The target is a helicase associated domain-containing protein from Streptomyces.

Target sequence: ITPEAAARRRTSRIYPASPGLAHARAYATLNGHLACSKDTHHDGFALGDWLTQKRRAARQGRLSPTTAHALENLDPWWCPPWPHPWQRTYQQAKLHHHTGQDHCPTLQQWTEQQRTHWTTLHPTQQKLLSAIGIHPG

Starting nanobody sequence: EVQLVESGGGLVQPGRSLTLSCAASGSISDSDRMGWYRQAPGKQRELVAAIAGDVAAYADSVKGRFTISRDNAKNSIYLQMNSLRPEDTALYYCARARFVNSAFDYWGQGTQVTVSS

The predicted pose of the binder on its target:
Amino acid sequence: ITPEAAARRRTSRIYPASPGLAHARAYATLNGHLACSKDTHHDGFALGDWLTQKRRAARQGRLSPTTAHALENLDPWWCPPWPHPWQRTYQQAKLHHHTGQDHCPTLQQWTEQQRTHWTTLHPTQQKLLSAIGIHPG
Amino acid sequence: EVQLVESGGGLVQPGRSLTLSCAASGSISDSDRMGWYRQAPGKQRELVAAIAGDVAAYADSVKGRFTISRDNAKNSIYLQMNSLRPEDTALYYCARARFVNSAFDYWGQGTQVTVSS
Repeated sequence: ITPEAAARRRTSRIYPASPGLAHARAYATLNGHLACSKDTHHDGFALGDWLTQKRRAARQGRLSPTTAHALENLDPWWCPPWPHPWQRTYQQAKLHHHTGQDHCPTLQQWTEQQRTHWTTLHPTQQKLLSAIGIHPG
Repeated sequence: EVQLVESGGGLVQPGRSLTLSCAASGSISDSDRMGWYRQAPGKQRELVAAIAGDVAAYADSVKGRFTISRDNAKNSIYLQMNSLRPEDTALYYCARARFVNSAFDYWGQGTQVTVSS
């Protein structure tokens, strides 16, 4: 290991953590995922833009394995094979499901669209929706 | 299976401090994501702070005033709340997720914090 998120305890630091990874880790610790909007900032850092750039690099095969592994550990669907806006809305639906909150009208409409167009979804999208109580219509 | 018990709530004056505790009945590991939610009357439950491993994160409304910490030996997490405001009045819940990338799936009963003159 390289030492420390906490800081420097002392520290080593031949290779300090990337500022983007530190912000991504904090965001995921609070929110449970990395499906934030492109405009999202964390403590003034443009996290949404940073993640968009990392997704582009990953799709081009240019993302370092260390960074890819770190992001995957934070959210295995940080760079899904389906559109990012879908992943963002899914995470809102998941939050409401687990906290028992009612869906707003927009989220309710999105849910019905998923049920209506079920067969066009990636099989993993279907599994994710099923796990939060959304099933084909 | 896992039970979470919050304590430390009470009535305090604005500007004062309070420490909440959450004891877990089952083992919690360093990879568990633990957090504090709060719910004010008539409002939705909101996430206040969370910790996973040695990383802590906070909602903007409490950043700089609240500190979350974990004591693995005592199987507990804490929320230090400084510079309390009337807007912090709420029922505070402890929560646990099995992994950092999981939804919270265990909740305590809550402990009331009231900030009033």

Every structure and outcome described here is a model's prediction, and none has been checked in the lab.

Round 1: what does I51->R/Y58->R/V100->A/A103->T do to the starting nanobody?

Prediction: Computed binding goes down. Both arginines only graze the target's T29 or L30, like the residues they replace. In the binder's CDR3 loop, alanine at 100 loses valine's faint contacts with target T29 and N73, while T103 still rests against target H98. Binder Y37 gains a contact with target L95, but no single cause for the decline stands out. The starting sequence remains the working design.

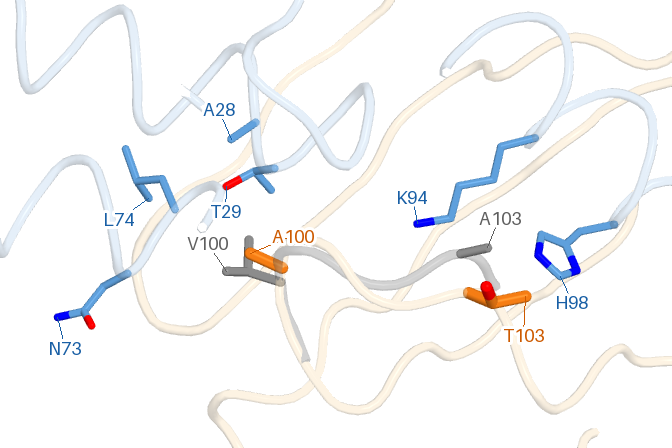
V100->A and A103->T near target A28, L74 and H98, with old side chains in gray, new ones in orange and target residues in blue. In every panel, a dashed line is a polar contact in that particular model; the description keeps to bonds found in a majority of the models.

Round 2: how does R33->H/A50->Q/D54->L/Y58->K fare?

Prediction: This variant is far less likely to bind, by the model, which cannot place it reliably on the target. In the working design, R33 hydrogen-bonds to the backbone of target T29 and L30, and A50 nestles against the same pair. Histidine may lack arginine's reach and glutamine may crowd the site, though neither is tried alone.

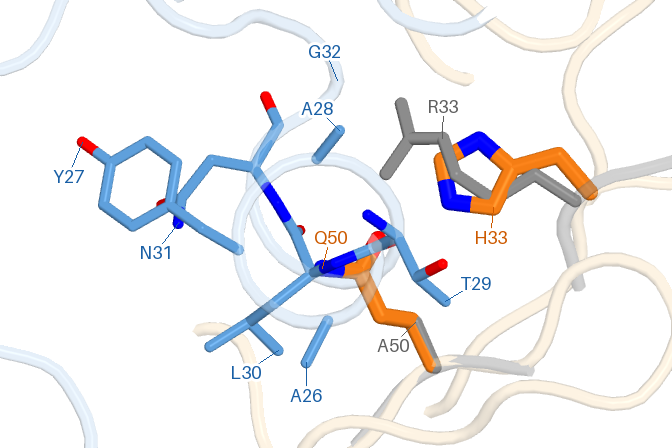
R33->H and A50->Q, overlaid on the earlier design's pose, beside target T29 and L30.

Round 3: what comes of V55->Y/A59->D/N101->I/A103->E?

Prediction: It is a much poorer predicted binder, with no trustworthy bound structure. Before the mutations, binder V55 leans on target R25 and A26, N101 on target P76, and A103 on target H98, while A59 skims target L30. Added bulk or the new negative charges could be responsible.

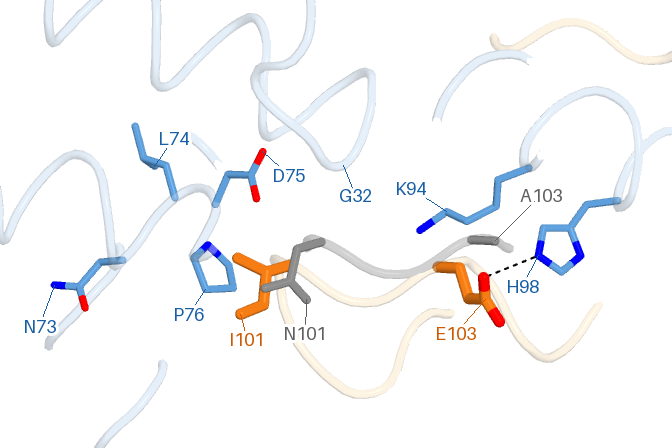
N101->I and A103->E with target P76, K94 and H98.

Round 4: what about F104->M on its own?

Prediction: Computed binding is essentially unchanged. Phenylalanine and methionine both just brush target H98, which suggests that this CDR3 side chain contributes little to the interface. The working design keeps F104.

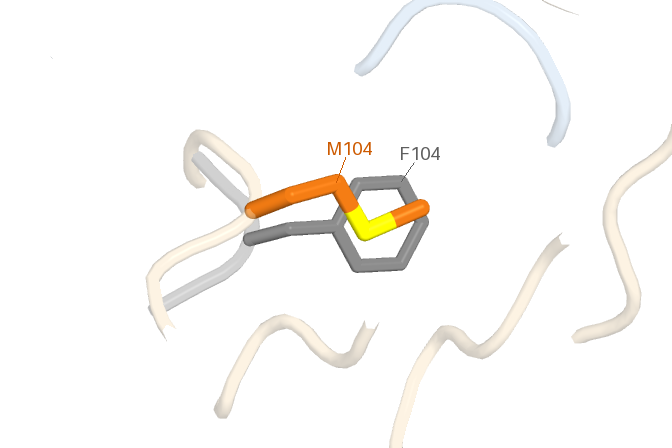
F104->M, with no target residue near enough to be drawn.

Round 5: what is the effect of V55->G/N101->A?

Prediction: The variant is expected to be a weaker binder. Glycine gives up valine's packing against target R25 and A26, and A101 makes only glancing contacts around target P76, where asparagine sits snugly. Binder A103 picks up target K94, but binder Q44 loses its packing against target Q101. Trimming these side chains probably removes useful contact surface, and the pair is discarded.

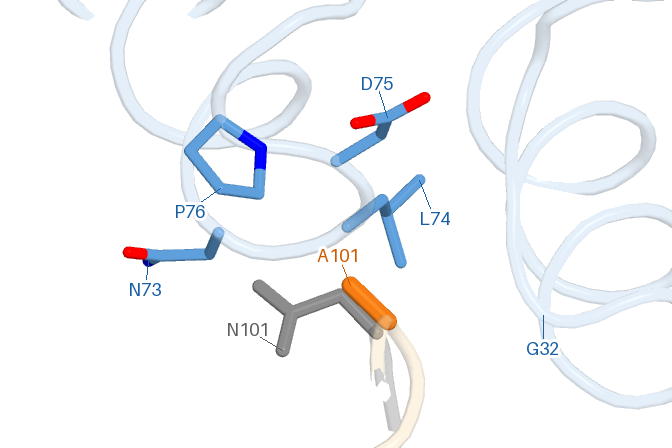
N101->A among target G32, L74, D75 and P76.

Round 6: where does R33->W/A50->Y/A59->W/V100->S lead?

Prediction: Computed binding drops sharply, and the model settles on no clear complex. Three large aromatics arrive at positions that face target T29 or L30, two of them previously alanines. Crowding is a plausible cause, as is removing the arginine that donates hydrogen bonds to the target backbone.

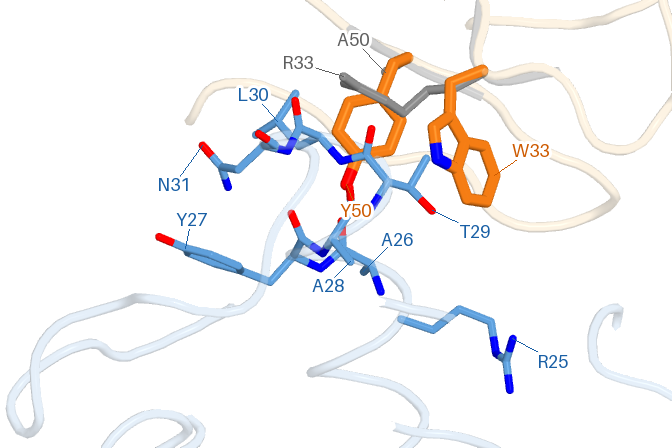
A50->Y and R33->W, superimposed on the earlier design's pose, near target A26, T29 and L30.

Round 7: how does the model rate D54->F/V55->R/V100->N/N101->Y?

Prediction: It is far inferior by the score, and its placement is too uncertain to read contacts from. Binder V55 lies against target R25, so an arginine there could bring like charges together. Tyrosine might also be too large for the spot that binder N101 occupies beside target P76.

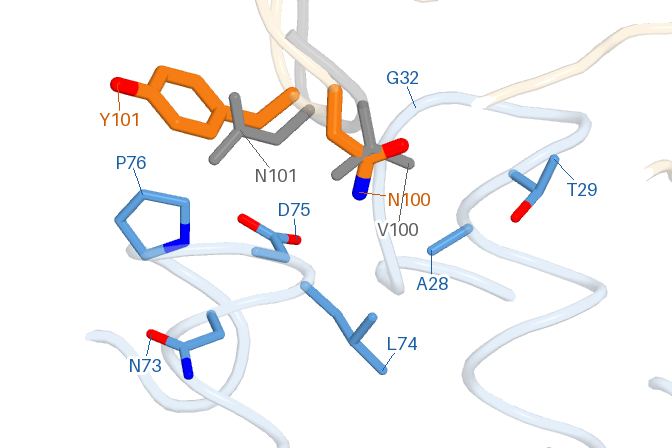
N101->Y and V100->N with target A28, G32, L74 and P76.

Round 8: what happens with D54->R/Y58->N/V100->A/F104->Y?

Prediction: The model finds binding much less likely and offers no dependable arrangement of the two proteins. The old contacts do little to explain this, since binder D54 has no consistent partner on the target and the other three residues touch it only lightly.

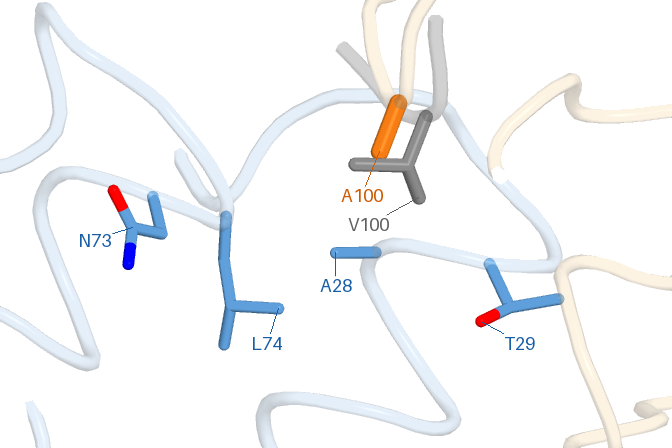
V100->A beside target A28, T29, N73 and L74.

Round 9: and A57->Y/N101->D?

Prediction: A far weaker binder is expected, with no convincing fit to the target. Binder A57 tucks its methyl group against target A26 and L30, where a tyrosine ring may not fit. Aspartate at 101 keeps roughly the shape of asparagine but would put a negative charge near target D75. Either could be to blame.

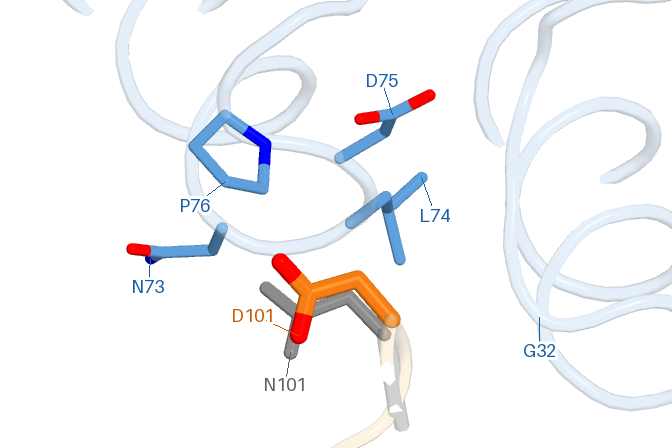
N101->D, placed on the earlier design's pose, near target L74, D75 and P76.

Round 10: what does D54->I/A57->I bring?

Prediction: Computed binding falls steeply, and no reliable complex emerges. Binder D54 makes no lasting contact with the target, so suspicion falls mainly on position 57, where branched isoleucine would need more room against target A26 and L30. The working design is still the starting sequence.

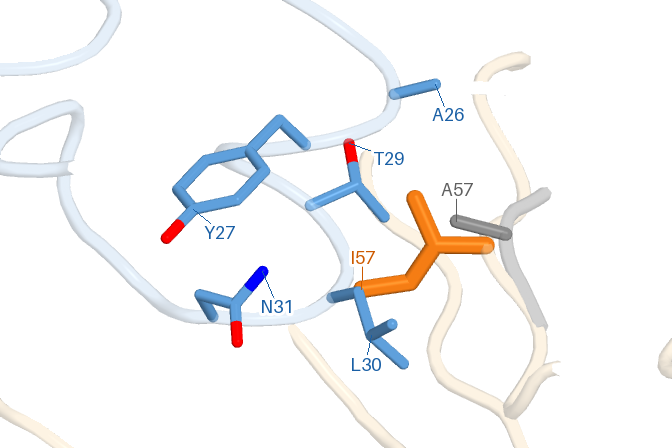
A57->I, overlaid on the earlier design's pose, with target A26, T29 and L30.

Round 11: how does V100->I fare alone?

Prediction: This is a better predicted binder. Valine only skims target A28, T29, G32, N73 and L74, whereas isoleucine settles against A28. One extra carbon seems to bridge a small nonpolar gap. Binder R33 loses its packing against target T29 but keeps its hydrogen bonds. I100 joins the working design.

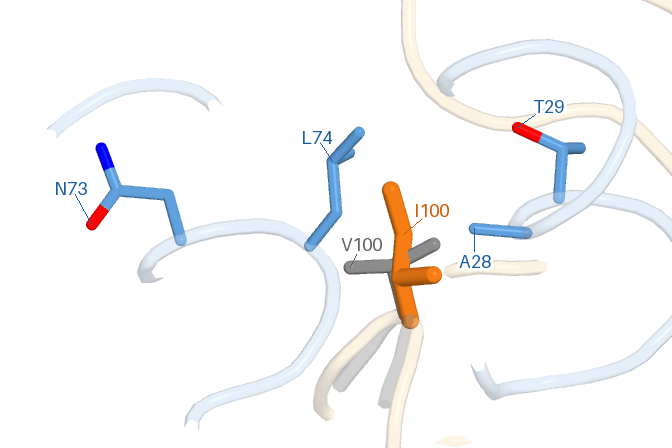
V100->I next to target A28, T29, N73 and L74.

Round 12: what follows from I100->T?

Prediction: The variant is less likely to bind, by the model. Threonine meets both target A28 and L74, binder R33 and A52 close up against target T29, and binder W107 reaches target T99. These added contacts do not account for the decline. Perhaps the site prefers a wholly nonpolar side chain, since burying a hydroxyl without a partner is costly. I100 stays.

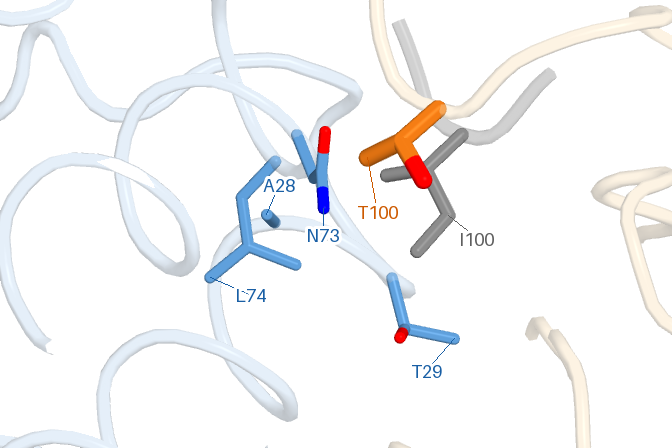
I100->T with target A28, T29, N73 and L74.

Round 13: what is the result of V55->T/A103->P?

Prediction: Computed binding goes up, although the contacts stay the same: T55 lies against target R25 and A26, and P103 against target H98. Threonine keeps valine's branched shape and adds polarity that may suit the neighboring arginine, while proline may stiffen CDR3 in a useful conformation. Their contributions cannot be separated, and both enter the working design.

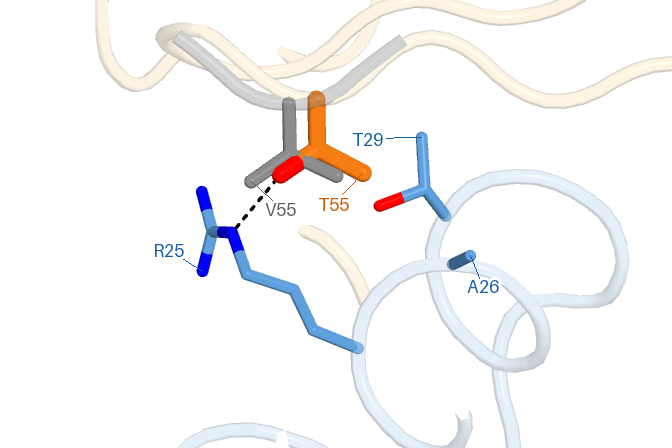
V55->T beside target R25, A26 and T29.

Round 14: how does A52->V/A57->G/R98->K/F99->S compare?

Prediction: It is superior by the score. In CDR2, V52 presses against target T29, which alanine only grazed, while G57 retains just light contact with the same helix. Binder positions 98 and 99 have no regular target partner before or after.

The effects spread further. Binder I100 now also meets target G32, N101 gains a hydrogen bond to that glycine's backbone, and binder K63 packs against target D43. In exchange, binder T55 loses its packing with target A26, and N101 with target P76. Growing one CDR2 side chain while shrinking another may let the nanobody seat itself differently, but no mutation can be credited alone. All four are carried forward.

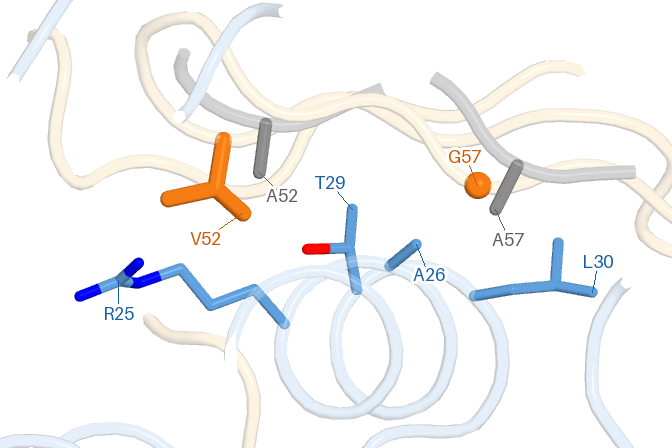
A57->G and A52->V along target R25, A26, T29 and L30.

Round 15: what does G57->M do by itself?

Prediction: It makes a far poorer predicted binder, one the model cannot dock with any certainty. Glycine lies close to target A26, T29 and L30, and a long side chain probably has nowhere to go. This lone mutation supports the idea that bulk at 57 also hurts in rounds 9 and 10. G57 is retained.

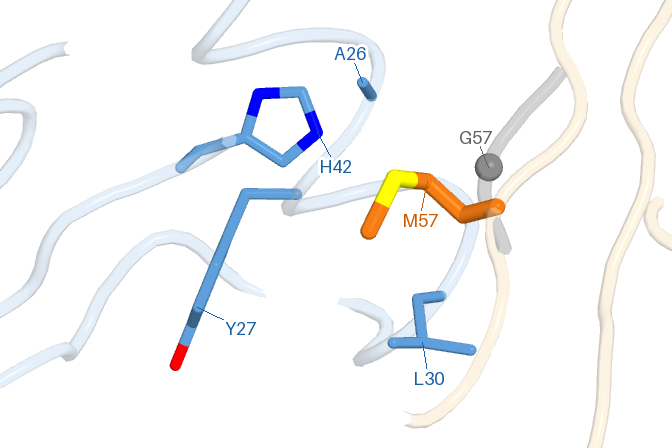
G57->M near target A26, Y27, L30 and H42.

Round 16: what about D54->F/G57->A/N101->F/P103->G?

Prediction: The result is expected to be a weaker binder. In the working design, N101 hydrogen-bonds to the backbone of target G32 and L74. Phenylalanine trades those bonds for packing against target L74, D75 and P76, though the bond from its own backbone to target K94 survives. G103 loses proline's close fit with target H98, A57 fits against target A26, T29 and L30, and F54 finds no steady partner.

Binder Y37, R45 and I100 gain contacts with target T99, Q101 and T29 respectively, while the packing against target D43 and G32 from round 14 disappears. The lost hydrogen bonds and a floppier CDR3 plausibly outweigh the gains, and the working design is unchanged.

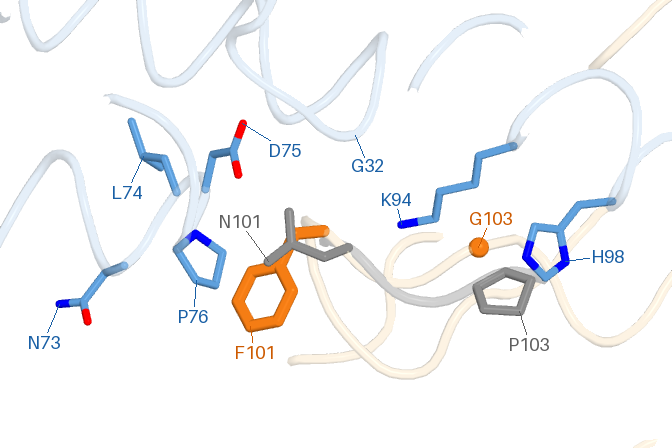
N101->F and P103->G with target G32, L74, P76, K94 and H98.

Round 17: what comes of R33->Q/G57->N?

Prediction: Binding becomes far less likely, by the model, and the bound arrangement is unresolved. Glutamine may be too short to reproduce arginine's hydrogen bonds to target T29 and L30, and asparagine adds a polar side chain where space appears scarce. Neither mutation is kept.

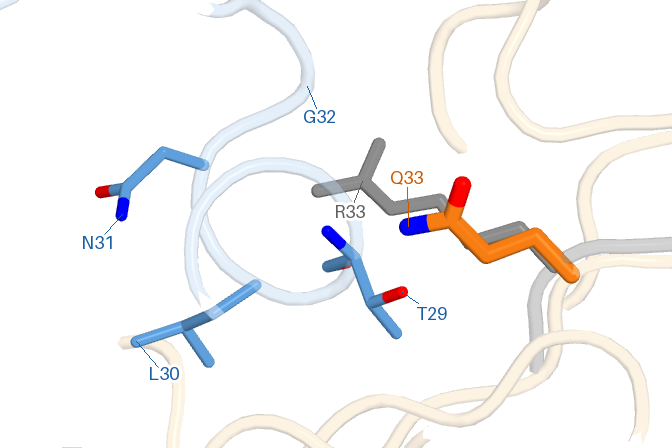
R33->Q, set on the earlier design's pose, beside target T29, L30, N31 and G32.

The best design overall is the one from round 14, carrying A52->V/V55->T/A57->G/R98->K/F99->S/V100->I/A103->P. It is a far better predicted binder than the start, and its interface is modelled with confidence.

Final sequence: EVQLVESGGGLVQPGRSLTLSCAASGSISDSDRMGWYRQAPGKQRELVAAIVGDTAGYADSVKGRFTISRDNAKNSIYLQMNSLRPEDTALYYCARAKSINSPFDYWGQGTQVTVSS

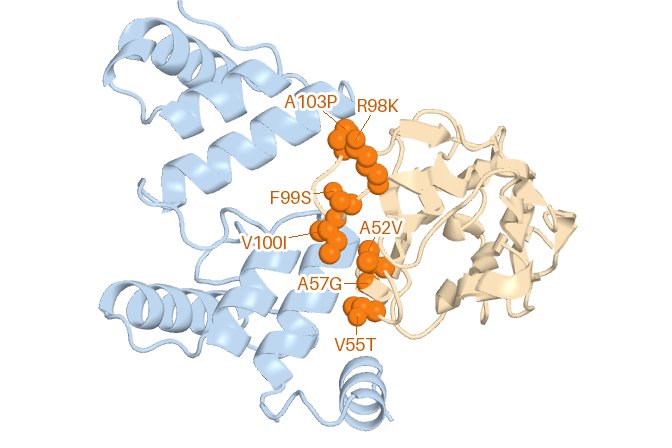
The whole final complex, with the target in pale blue, the binder in pale orange and side chains that differ from the start as orange spheres.

So what does this target want from a binder? Along the target helix that includes R25 to L30, the predictions favor a close fit made mostly of compact side chains: binder A50 and V52 against T29, T55 against R25, and A50 and framework L47 against L30. Binder position 57 appears to need glycine or alanine, since every variant with something larger there loses its predicted fit. At the end of that helix, binder R33 supplies a long hydrogen-bond donor to the target backbone. Every variant replacing it fares much worse, though always with other mutations present.

In CDR3, the predictions favor nonpolar isoleucine at 100, against target A28 and G32, over valine or threonine. The best design pairs it with asparagine at 101, whose neutral amide can bond to the backbone of target G32 and L74, and proline at 103 against target H98. Two framework contacts, from residues never mutated here, complete the interface: binder K63 forms a salt bridge with target D43, and binder Q44 rests on target Q101.

The predictions argue most clearly against bulk at binder position 57 and a polar side chain at 100, and more tentatively against enlarging A50 or replacing R33 or N101. They favor modest adjustments of shape that preserve the hydrogen bonds to the target's backbone.